# Fitting a nanobody to a Bacillus ATPase

A tyrosine on a target loop stands out at this binding site, where it meets a nanobody's framework, CDR2 and CDR3 together. The target is an ATPase from Bacillus sp. FJAT-27225, or possibly one domain of it. All structures and binding effects here are computed predictions, presumably reasonable but not measured.

Target sequence: MPESAPEFTITRTLNARRELVWRAWTEEKELADWLPSTPMESISFDVREGGRYRYTMVNNETGEEYPTGGVFLDVVPFERLVFTWGYPDAPIEDSPVVTLTLTALGDRTEMIFNLRGFAGHPGDRYVYDGWSDALDKIVKKYT

Starting nanobody: QVQLVESGGGLVQPGRSLRLSCAASGYTVSLYPMAWYRQAPGKQRELVASISIKGSTRYADSVKGRFTISRDNGKNTVYLQMNSLKPEDTAVYYCNVFFSGYWGQGTQVTVSS

Folding the sequences together gives this model.
């Protein structure tokens, strides 16, 4: 086992109060606007400690489907959302973990996205770039 | 649970080849992409190659044309064929299943004269 799990962090500032940013992460209609290539009917989020979520990303050119899901580990409204990120029904102990932190900057929000347990770097055209692009969609909604 | 064991590393001279193996178990419940990463001392773990569910491959620019990722579903194993090795390929190499937080010990590749 490595001495430390791989991880990466992406930070964005949004022209929106934390309450609006929180809805982007917790309401199925809002999630559909930014989750990558994800049909709205595939989205199911039970946002509470111990609640489960899932969605399916679809590569429309190849037809490949990537069912995705996990468990919410901590839910502190407008401040922190912690959840496992992986395939549906993956064991919690083996799943990467997202920690999302929202901090008020007056009428704006600092959003810090940390993924622990999975490697990523800018330009990888894989997990990091996928999350970076998705988070940018959230940012653009409030510009 | 996904478990992954990397093997096939070693000390080789520049220009030589190595073939890495990644034996997976617990994988068959997930038809997700697999990838090879590498980590050199003092650097972050970087993506080297990936293979999709349908077999499409992608490569980091630094290894394109020299490395080939492949999969043998019958043996539940993913390979990385590394040709024309350079000193900058020196690293610990890891395989990983997309969405899995499991990381094994990796296998050391050292390219040195």
């Amino acid at each position: 086992m490595p001495e430390s799990a791989p991880e990466f962090t992406i930070t964005r500032t949004l022209n929106a109060r934390r309450e609006l940013v929180w809805r982007a992460w917790t309401e199925e209609k809002e999630l559909a606007d930014w989750l990558p290539s994800t049909p709205m009917e595939s989205i199911s989020f039970d946002v509470r400690e111990g609640g489960r979520y899932r969605y399916t990303m679809v590569n429309n050119e190849t037809g490949e489907e990537y069912p995705t899901g996990g468990v919410f580990l901590d839910v502190v409204p407008f401040e922190r959302l912690v959840f496992t990120w992986g395939y549906p029904d993956a064991p919690i102990e083996d799943s990467p973990v997202v920690t999302l932190t929202l901090t008020a900057l007056g009428d704006r929000t600092e959003m810090i996205f940390n993924l622990r347990g999975f490697a990523g770097h800018p330009g990888d055209r894989y997990v990091y770039d996928g999350w970076s692009d998705a988070l940018d969609k959230i940012v653009k909604k409030y510009t | 649970q996904v478990q992954l064991v990397e093997s096939g590393g070693g000390l080789v001279q520049p220009g030589r080849s190595l073939r890495l193996s990644c034996a997976a178990s617990g994988y068959t419940v997930s038809l997700y992409p697999m990838a090879w990463y590498r980590q050199a001392p003092g650097k972050q773990r970087e993506l080297v190659a990936s293979i999709s569910i349908k077999g499409s491959t992608r490569y980091a620019d630094s290894v394109k044309g020299r490395f080939t990722i492949s999969r043998d579903n019958g043996k539940n194993t993913v390979y990385l064929q590394m040709n024309s090795l350079k000193p900058e390929d020196t690293a610990v190499y890891y395989c990983n299943v997309f969405f899995s937080g499991y990381w094994g010990q990796g296998t050391q590749v050292t390219v040195s004269s």

Numbering runs sequentially along each chain, without an antibody scheme. That tyrosine is the target's Tyr126. The binder's CDR1 and CDR2 also meet a target strand carrying Glu64 and Tyr66, while CDR3 reaches target Trp85, Asp94 and Phe118. Each mutant is built on and compared with the current lead, initially the starting nanobody.

## 1. Y32K/F98M

Q: After Y32K/F98M, how well does the nanobody bind?

A: Far less well, by prediction. Binder Tyr32 in CDR1 rests against target Tyr66, Pro67 and Tyr87, while Phe98 in CDR3 meets target Tyr126 and Val127. With both rings replaced by flexible chains, the mutant cannot be placed reliably. Lost aromatic packing is a plausible cause, though neither mutation can be singled out.

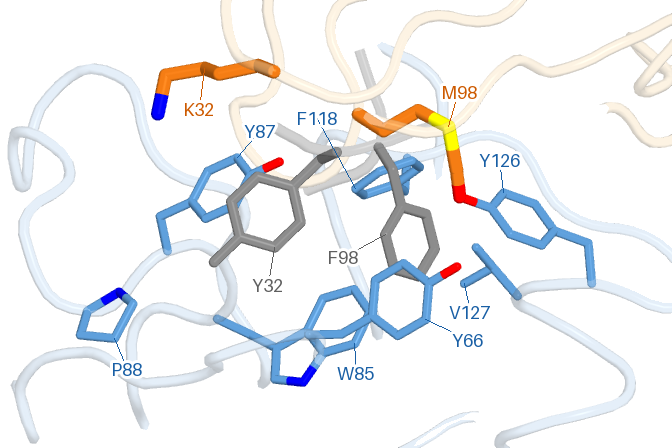
Y32K/F98M near target Tyr66, Tyr87 and Tyr126, with old side chains gray, new ones orange and target residues blue. Only one of the repeated predictions is pictured each time, with dashes for its possible hydrogen bonds; a bond that most other predictions lack is treated as absent in the text.

## 2. R58Y

Q: Before I order R58Y, does it hurt binding?

A: Yes, predicted binding suffers badly. Arg58 in the binder's CDR2 lies near target Arg125, so removing a positive charge looks attractive. Yet the tyrosine mutant finds no convincing binding position. The starting contacts do not explain this.

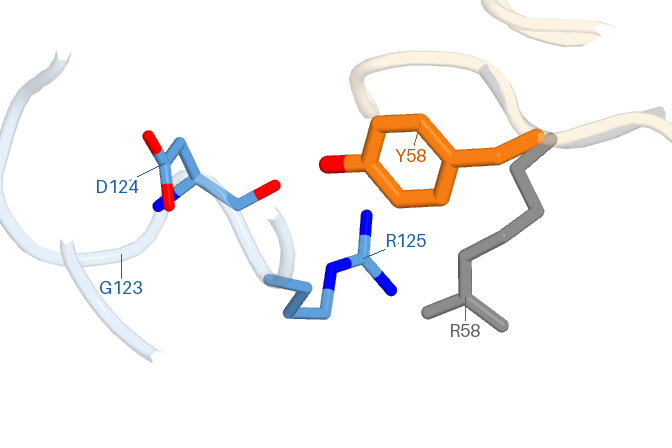
R58Y overlaid on the earlier design's pose, beside target Asp124 and Arg125.

## 3. P33D/I53K

Q: True or false: P33D/I53K binds less tightly than the current lead.

A: False; it is predicted to bind far more tightly and becomes the current lead. In CDR1, Asp33 keeps proline's packing against target Tyr66 and adds a hydrogen bond to it, despite the nearby negative charge of target Glu64. In CDR2, Lys53 keeps isoleucine's contacts and adds a hydrogen bond to the backbone of target Glu65.

Binder Phe98 also gains contact with target Tyr66, while binder Ala35 leaves target Tyr126 and binder Leu47 loses a backbone bond to target His121. The new polar bonds may outweigh those losses by securing the strand.

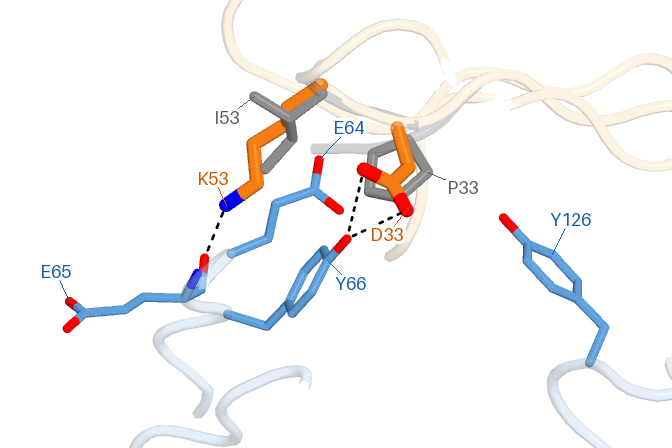
P33D/I53K with target Glu64, Glu65 and Tyr66.

## 4. R58Y/F98L

Q: Claim: R58Y/F98L and the current lead bind about equally. True or false?

A: False; the mutant is predicted to bind far worse. In this lead, binder Arg58 lies against target Arg125 and hydrogen-bonds to its backbone, whereas tyrosine only grazes it. Binder Leu98 still meets target Phe118 and Tyr126 but loses phenylalanine's packing with Tyr66, Trp85 and Val127. Either loss could matter.

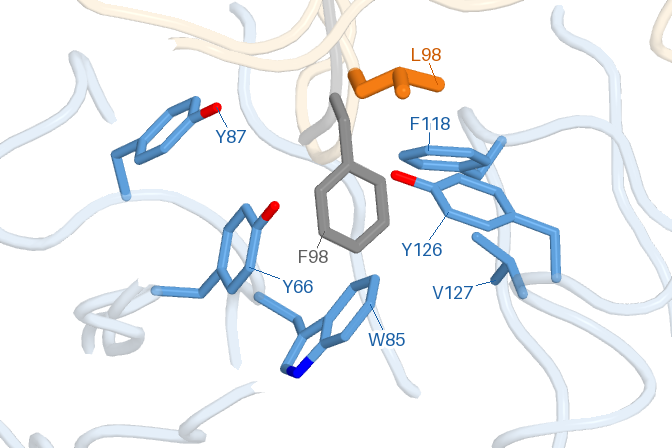
F98L among target Tyr66, Trp85, Phe118 and Tyr126.

## 5. Y27E/S50G

Q: Would Y27E/S50G hurt how the nanobody sticks?

A: Yes, it is predicted to hurt greatly. Tyr27 in CDR1 only brushes target Tyr87, and glutamate makes no lasting contact. In CDR2, glycine gives up Ser50's packing against target Tyr126, while binder Arg58 shifts from target Arg125 to Tyr126. Glycine may leave a gap or loosen the backbone, but the added charge could also contribute.

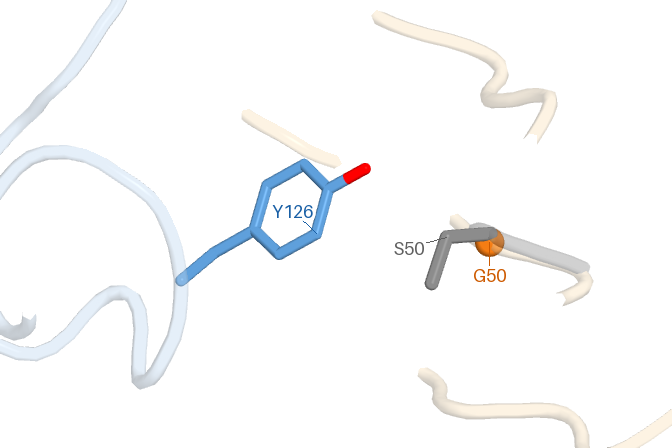
S50G beside target Tyr126.

## 6. F98G/G101E

Q: How well does the nanobody bind after F98G/G101E?

A: Far less well, in the prediction. Binder Phe98 sits among the target's Tyr66, Trp85, Phe118 and Tyr126, and binder Gly101 bonds backbone to backbone with target Asp94. No dependable complex emerges for this CDR3 mutant. Glycine would empty the space between the rings, and glutamate might be repelled by Asp94.

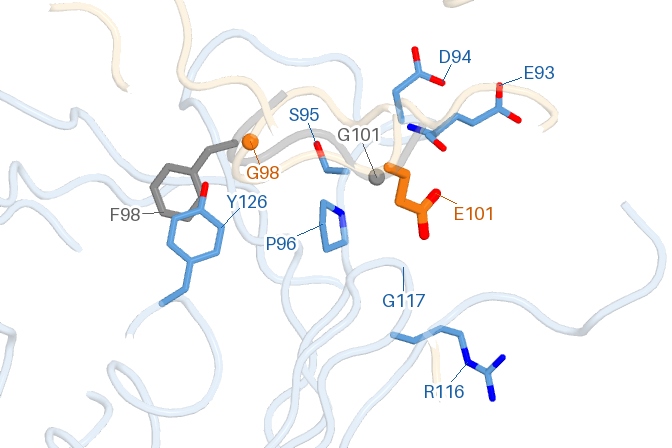
F98G/G101E with target Glu93, Asp94 and Tyr126.

## 7. F99Y

Q: Before F99Y goes on the order sheet, does it hurt binding?

A: No, it is predicted to be essentially neutral, and the current lead stays. Tyr99 in CDR3 preserves phenylalanine's packing with target Thr68, Trp85 and Gly86, adding contact with Tyr87 and a hydrogen bond to Thr68. The new bond may simply repay the cost of taking a hydroxyl out of water.

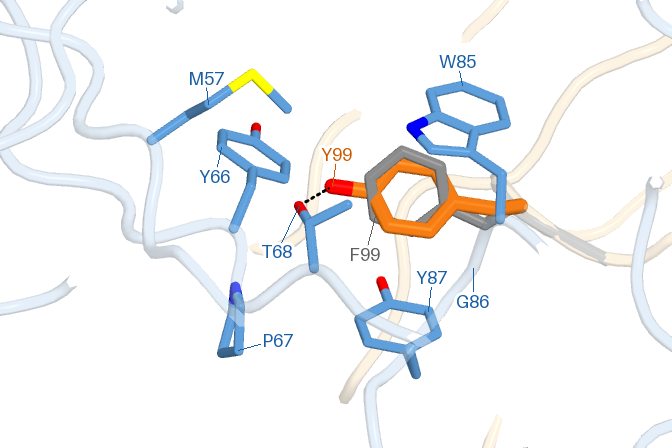
F99Y near target Thr68, Trp85, Gly86 and Tyr87.

## 8. S50Q/N96L

Q: True or false: S50Q/N96L binds less tightly than the current lead.

A: True; its computed binding is much weaker. Binder Gln50 still meets target Tyr126, and Leu96 in CDR3 still meets target Phe118. However, framework Arg45 loses target Pro6 and Ala119, and binder Phe98 loses target Tyr66. The bulkier replacements may nudge the surfaces out of alignment.

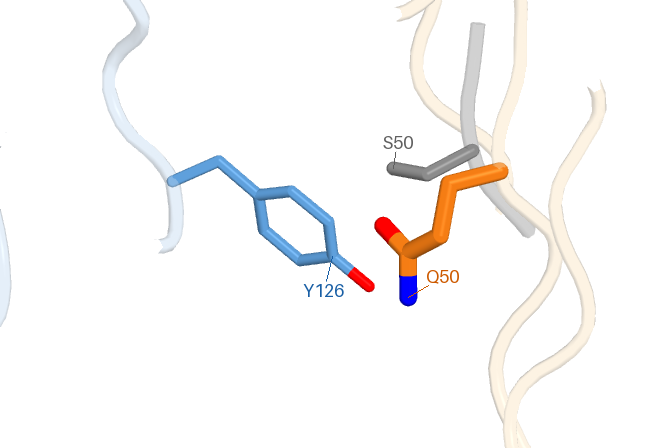
S50Q beside target Tyr126.

## 9. S52Y/N96M

Q: Claim: S52Y/N96M binds about as well as the current lead. True or false?

A: False; predicted binding is far worse. Ser52 in CDR2 hydrogen-bonds to target Glu64, and binder Asn96 rests against target Phe118. Larger side chains may not fit these spaces, although the mutant's placement is too uncertain to reveal its contacts.

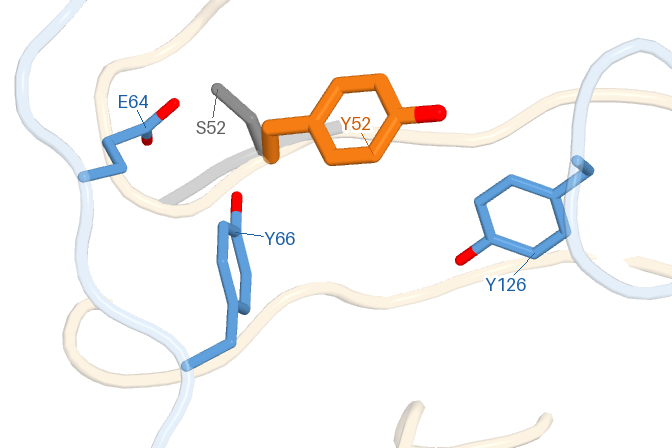
S52Y overlaid on the earlier design's pose, near target Glu64, Tyr66 and Tyr126.

## 10. D33S

Q: Would D33S weaken the nanobody's hold?

A: Yes, a large loss is predicted. Binder Ser33 only skims target Tyr66 and Tyr126, losing aspartate's hydrogen bond and packing with Tyr66. Framework Trp103 also loses target Phe118. This single mutation suggests that aspartate's reach to Tyr66 is worth more than relief from repulsion by target Glu64.

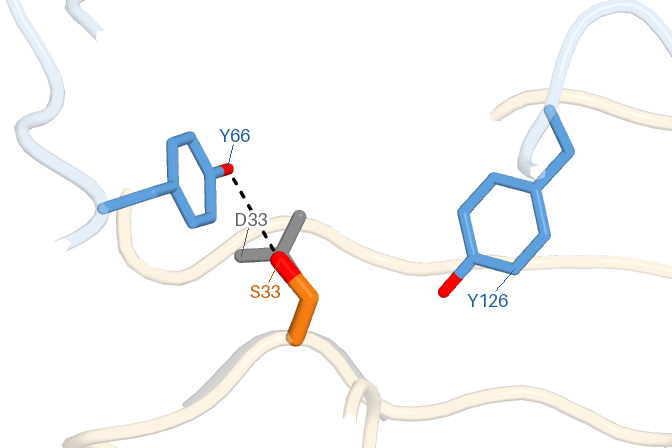
D33S with target Tyr66 and Tyr126.

## 11. S52N/N96H

Q: After S52N/N96H, how well does the nanobody bind?

A: It is expected to bind much less well. The mutations alter binder Ser52, which bonds to target Glu64, and binder Asn96, which touches target Phe118, and no reliable arrangement results. Both replacements are polar but larger, so size or geometry may matter at one or both positions.

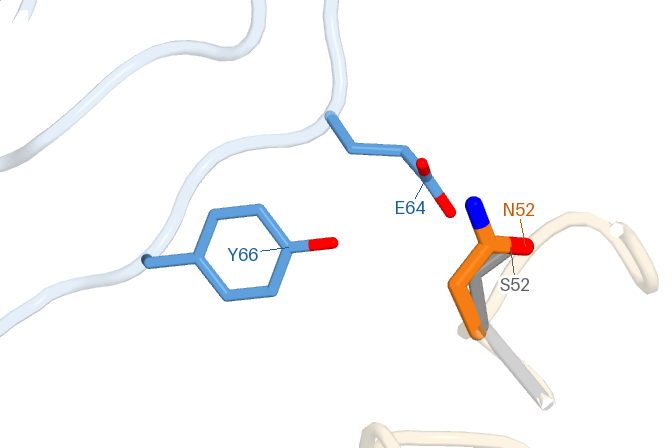
S52N overlaid on the earlier design's pose, near target Glu64 and Tyr66.

## 12. D33Y/S100N

Q: Before I order D33Y/S100N, does it harm binding?

A: Yes, modelled binding suffers greatly. Binder Asp33 bonds to target Tyr66, whereas Ser100 in CDR3 makes only glancing contact around target Asp94 and Pro96. The mutant has no trustworthy placement. A bulky ring replacing aspartate could disrupt the fit, but Asn100 may share the blame.

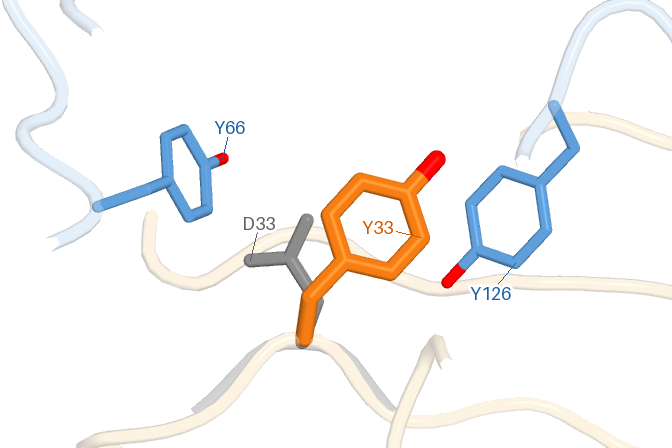
D33Y overlaid on the earlier design's pose, beside target Tyr66 and Tyr126.

## 13. F98Y

Q: True or false: F98Y binds less tightly than the current lead.

A: True, it is predicted to bind less tightly. Binder Tyr98 retains target Tyr66, Tyr126 and Val127 but loses Trp85, Phe118 and a backbone hydrogen bond to Tyr87. This largely hydrophobic cluster probably accommodates the added hydroxyl poorly, displacing the ring.

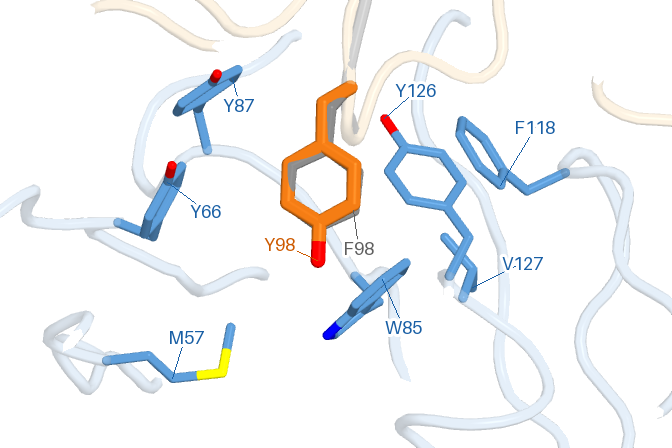
F98Y among target Tyr66, Trp85, Phe118 and Tyr126.

## 14. Y102R

Q: Claim: Y102R and the current lead bind about equally. True or false?

A: False; the mutant is predicted to bind better and becomes the current lead. Tyr102 in CDR3 hardly reaches target Asp94, whereas arginine lies against it and forms a salt bridge. A long, positive side chain suits this acidic spot, apparently enough to offset binder Trp103 losing contact with target Phe118.

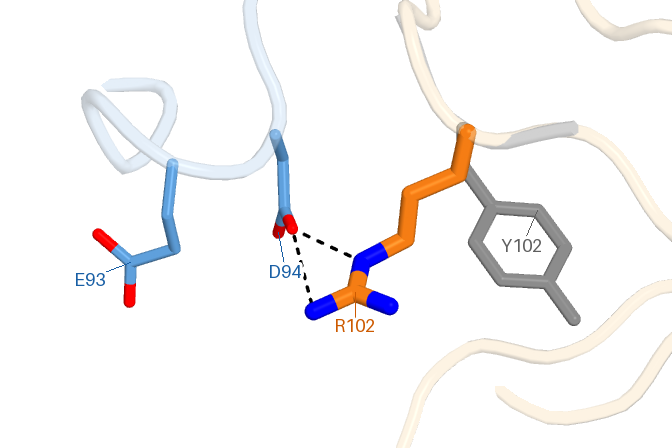
Y102R beside target Glu93 and Asp94.

## 15. K53N/S100T

Q: Would K53N/S100T hurt how the nanobody sticks?

A: Yes, it is predicted to hurt badly. Binder Asn53 merely grazes target Glu64, giving up Lys53's bonds to Glu64 and Glu65 and its packing with Tyr66. Binder Phe98 loses target Tyr66 too. Binder Thr100 makes the same faint contacts as serine, so suspicion falls on position 53, without proof.

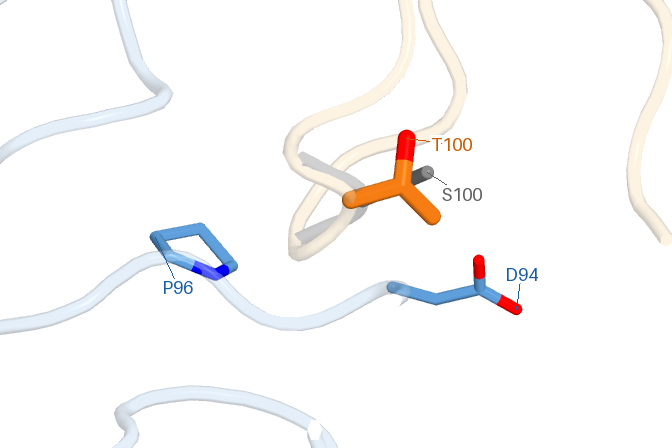
S100T near target Asp94 and Pro96.

## 16. K53V/F98L

Q: How well does the nanobody bind after K53V/F98L?

A: Much less well, by prediction. Binder Val53 trades lysine's grip on the target strand for a faint touch of Glu64. Binder Leu98 meets target Phe118 and Tyr126 but misses Tyr66, Trp85 and Val127. Binder Lys54 also loses its bond to target Thr62. Both replacements may be too small to span their sites.

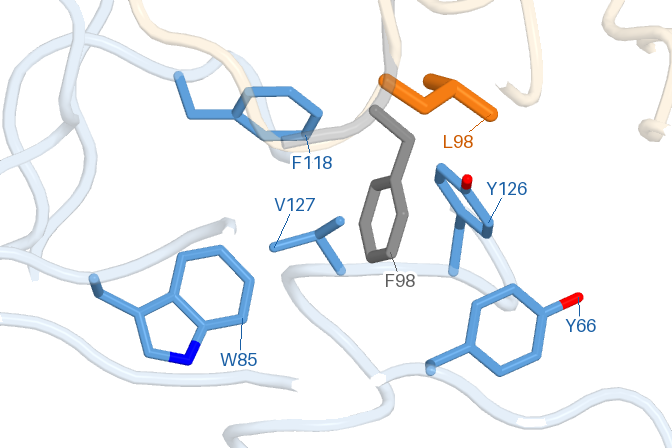
F98L with target Tyr66, Trp85, Phe118 and Val127.

## 17. Y32Q/S100L

Q: Before Y32Q/S100L goes on the order sheet, does it hurt binding?

A: No, it is predicted to help, and it becomes the current lead. Binder Leu100 rests against target Asp94, which serine only brushed. Binder Gln32 largely releases target Tyr87, but binder Tyr27 takes up that packing. Binder Phe99 gains target Met57, while framework Arg45 loses target Pro6. Leucine's larger surface and a rearranged CDR1 may both contribute.

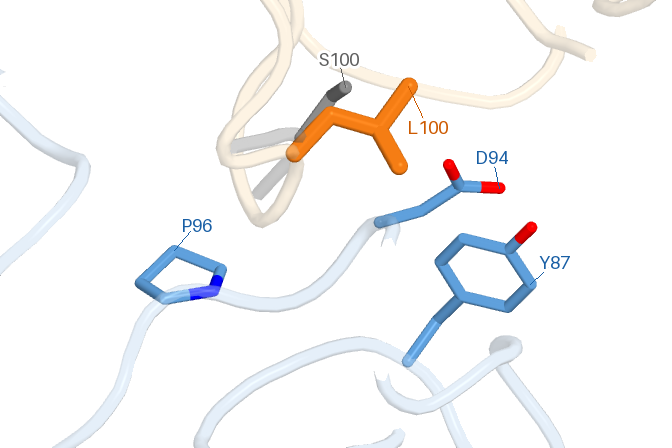
S100L near target Tyr87, Asp94 and Pro96.

## What this target wants

The best design overall carries Y32Q/P33D/I53K/S100L/Y102R. It is predicted to bind far better than the starting nanobody, with a confidently modelled interface.

Final sequence: QVQLVESGGGLVQPGRSLRLSCAASGYTVSLQDMAWYRQAPGKQRELVASISKKGSTRYADSVKGRFTISRDNGKNTVYLQMNSLKPEDTAVYYCNVFFLGRWGQGTQVTVSS

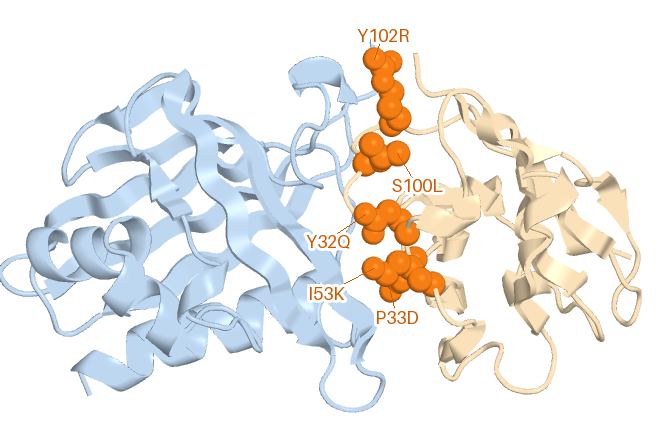
The final complex, with the target pale blue, the binder pale orange and side chains that differ from the start as orange spheres.

The predictions favor phenylalanine at binder position 98, among target Tyr66, Trp85, Phe118 and Val127, with either phenylalanine or tyrosine at 99. Along the target's Glu64 to Tyr66 strand, they favor a hydrogen-bonding aspartate at binder position 33, a small serine at 52 and a long lysine at 53. Near target Asp94, they favor positive Arg102 beside the binder's backbone-bonding Gly101, and Leu100 when paired with Gln32. Framework Tyr37, Leu47 and Asp61 hold the target's Arg125 and Tyr126 loop, though they remain untested.

The predictions argue directly against serine at binder position 33 and tyrosine at 58 or 98. On the less certain evidence of paired mutations, they also discourage shrinking 53 or 98, replacing Ser50, enlarging 52 or 96, and placing glutamate at 27 or 101.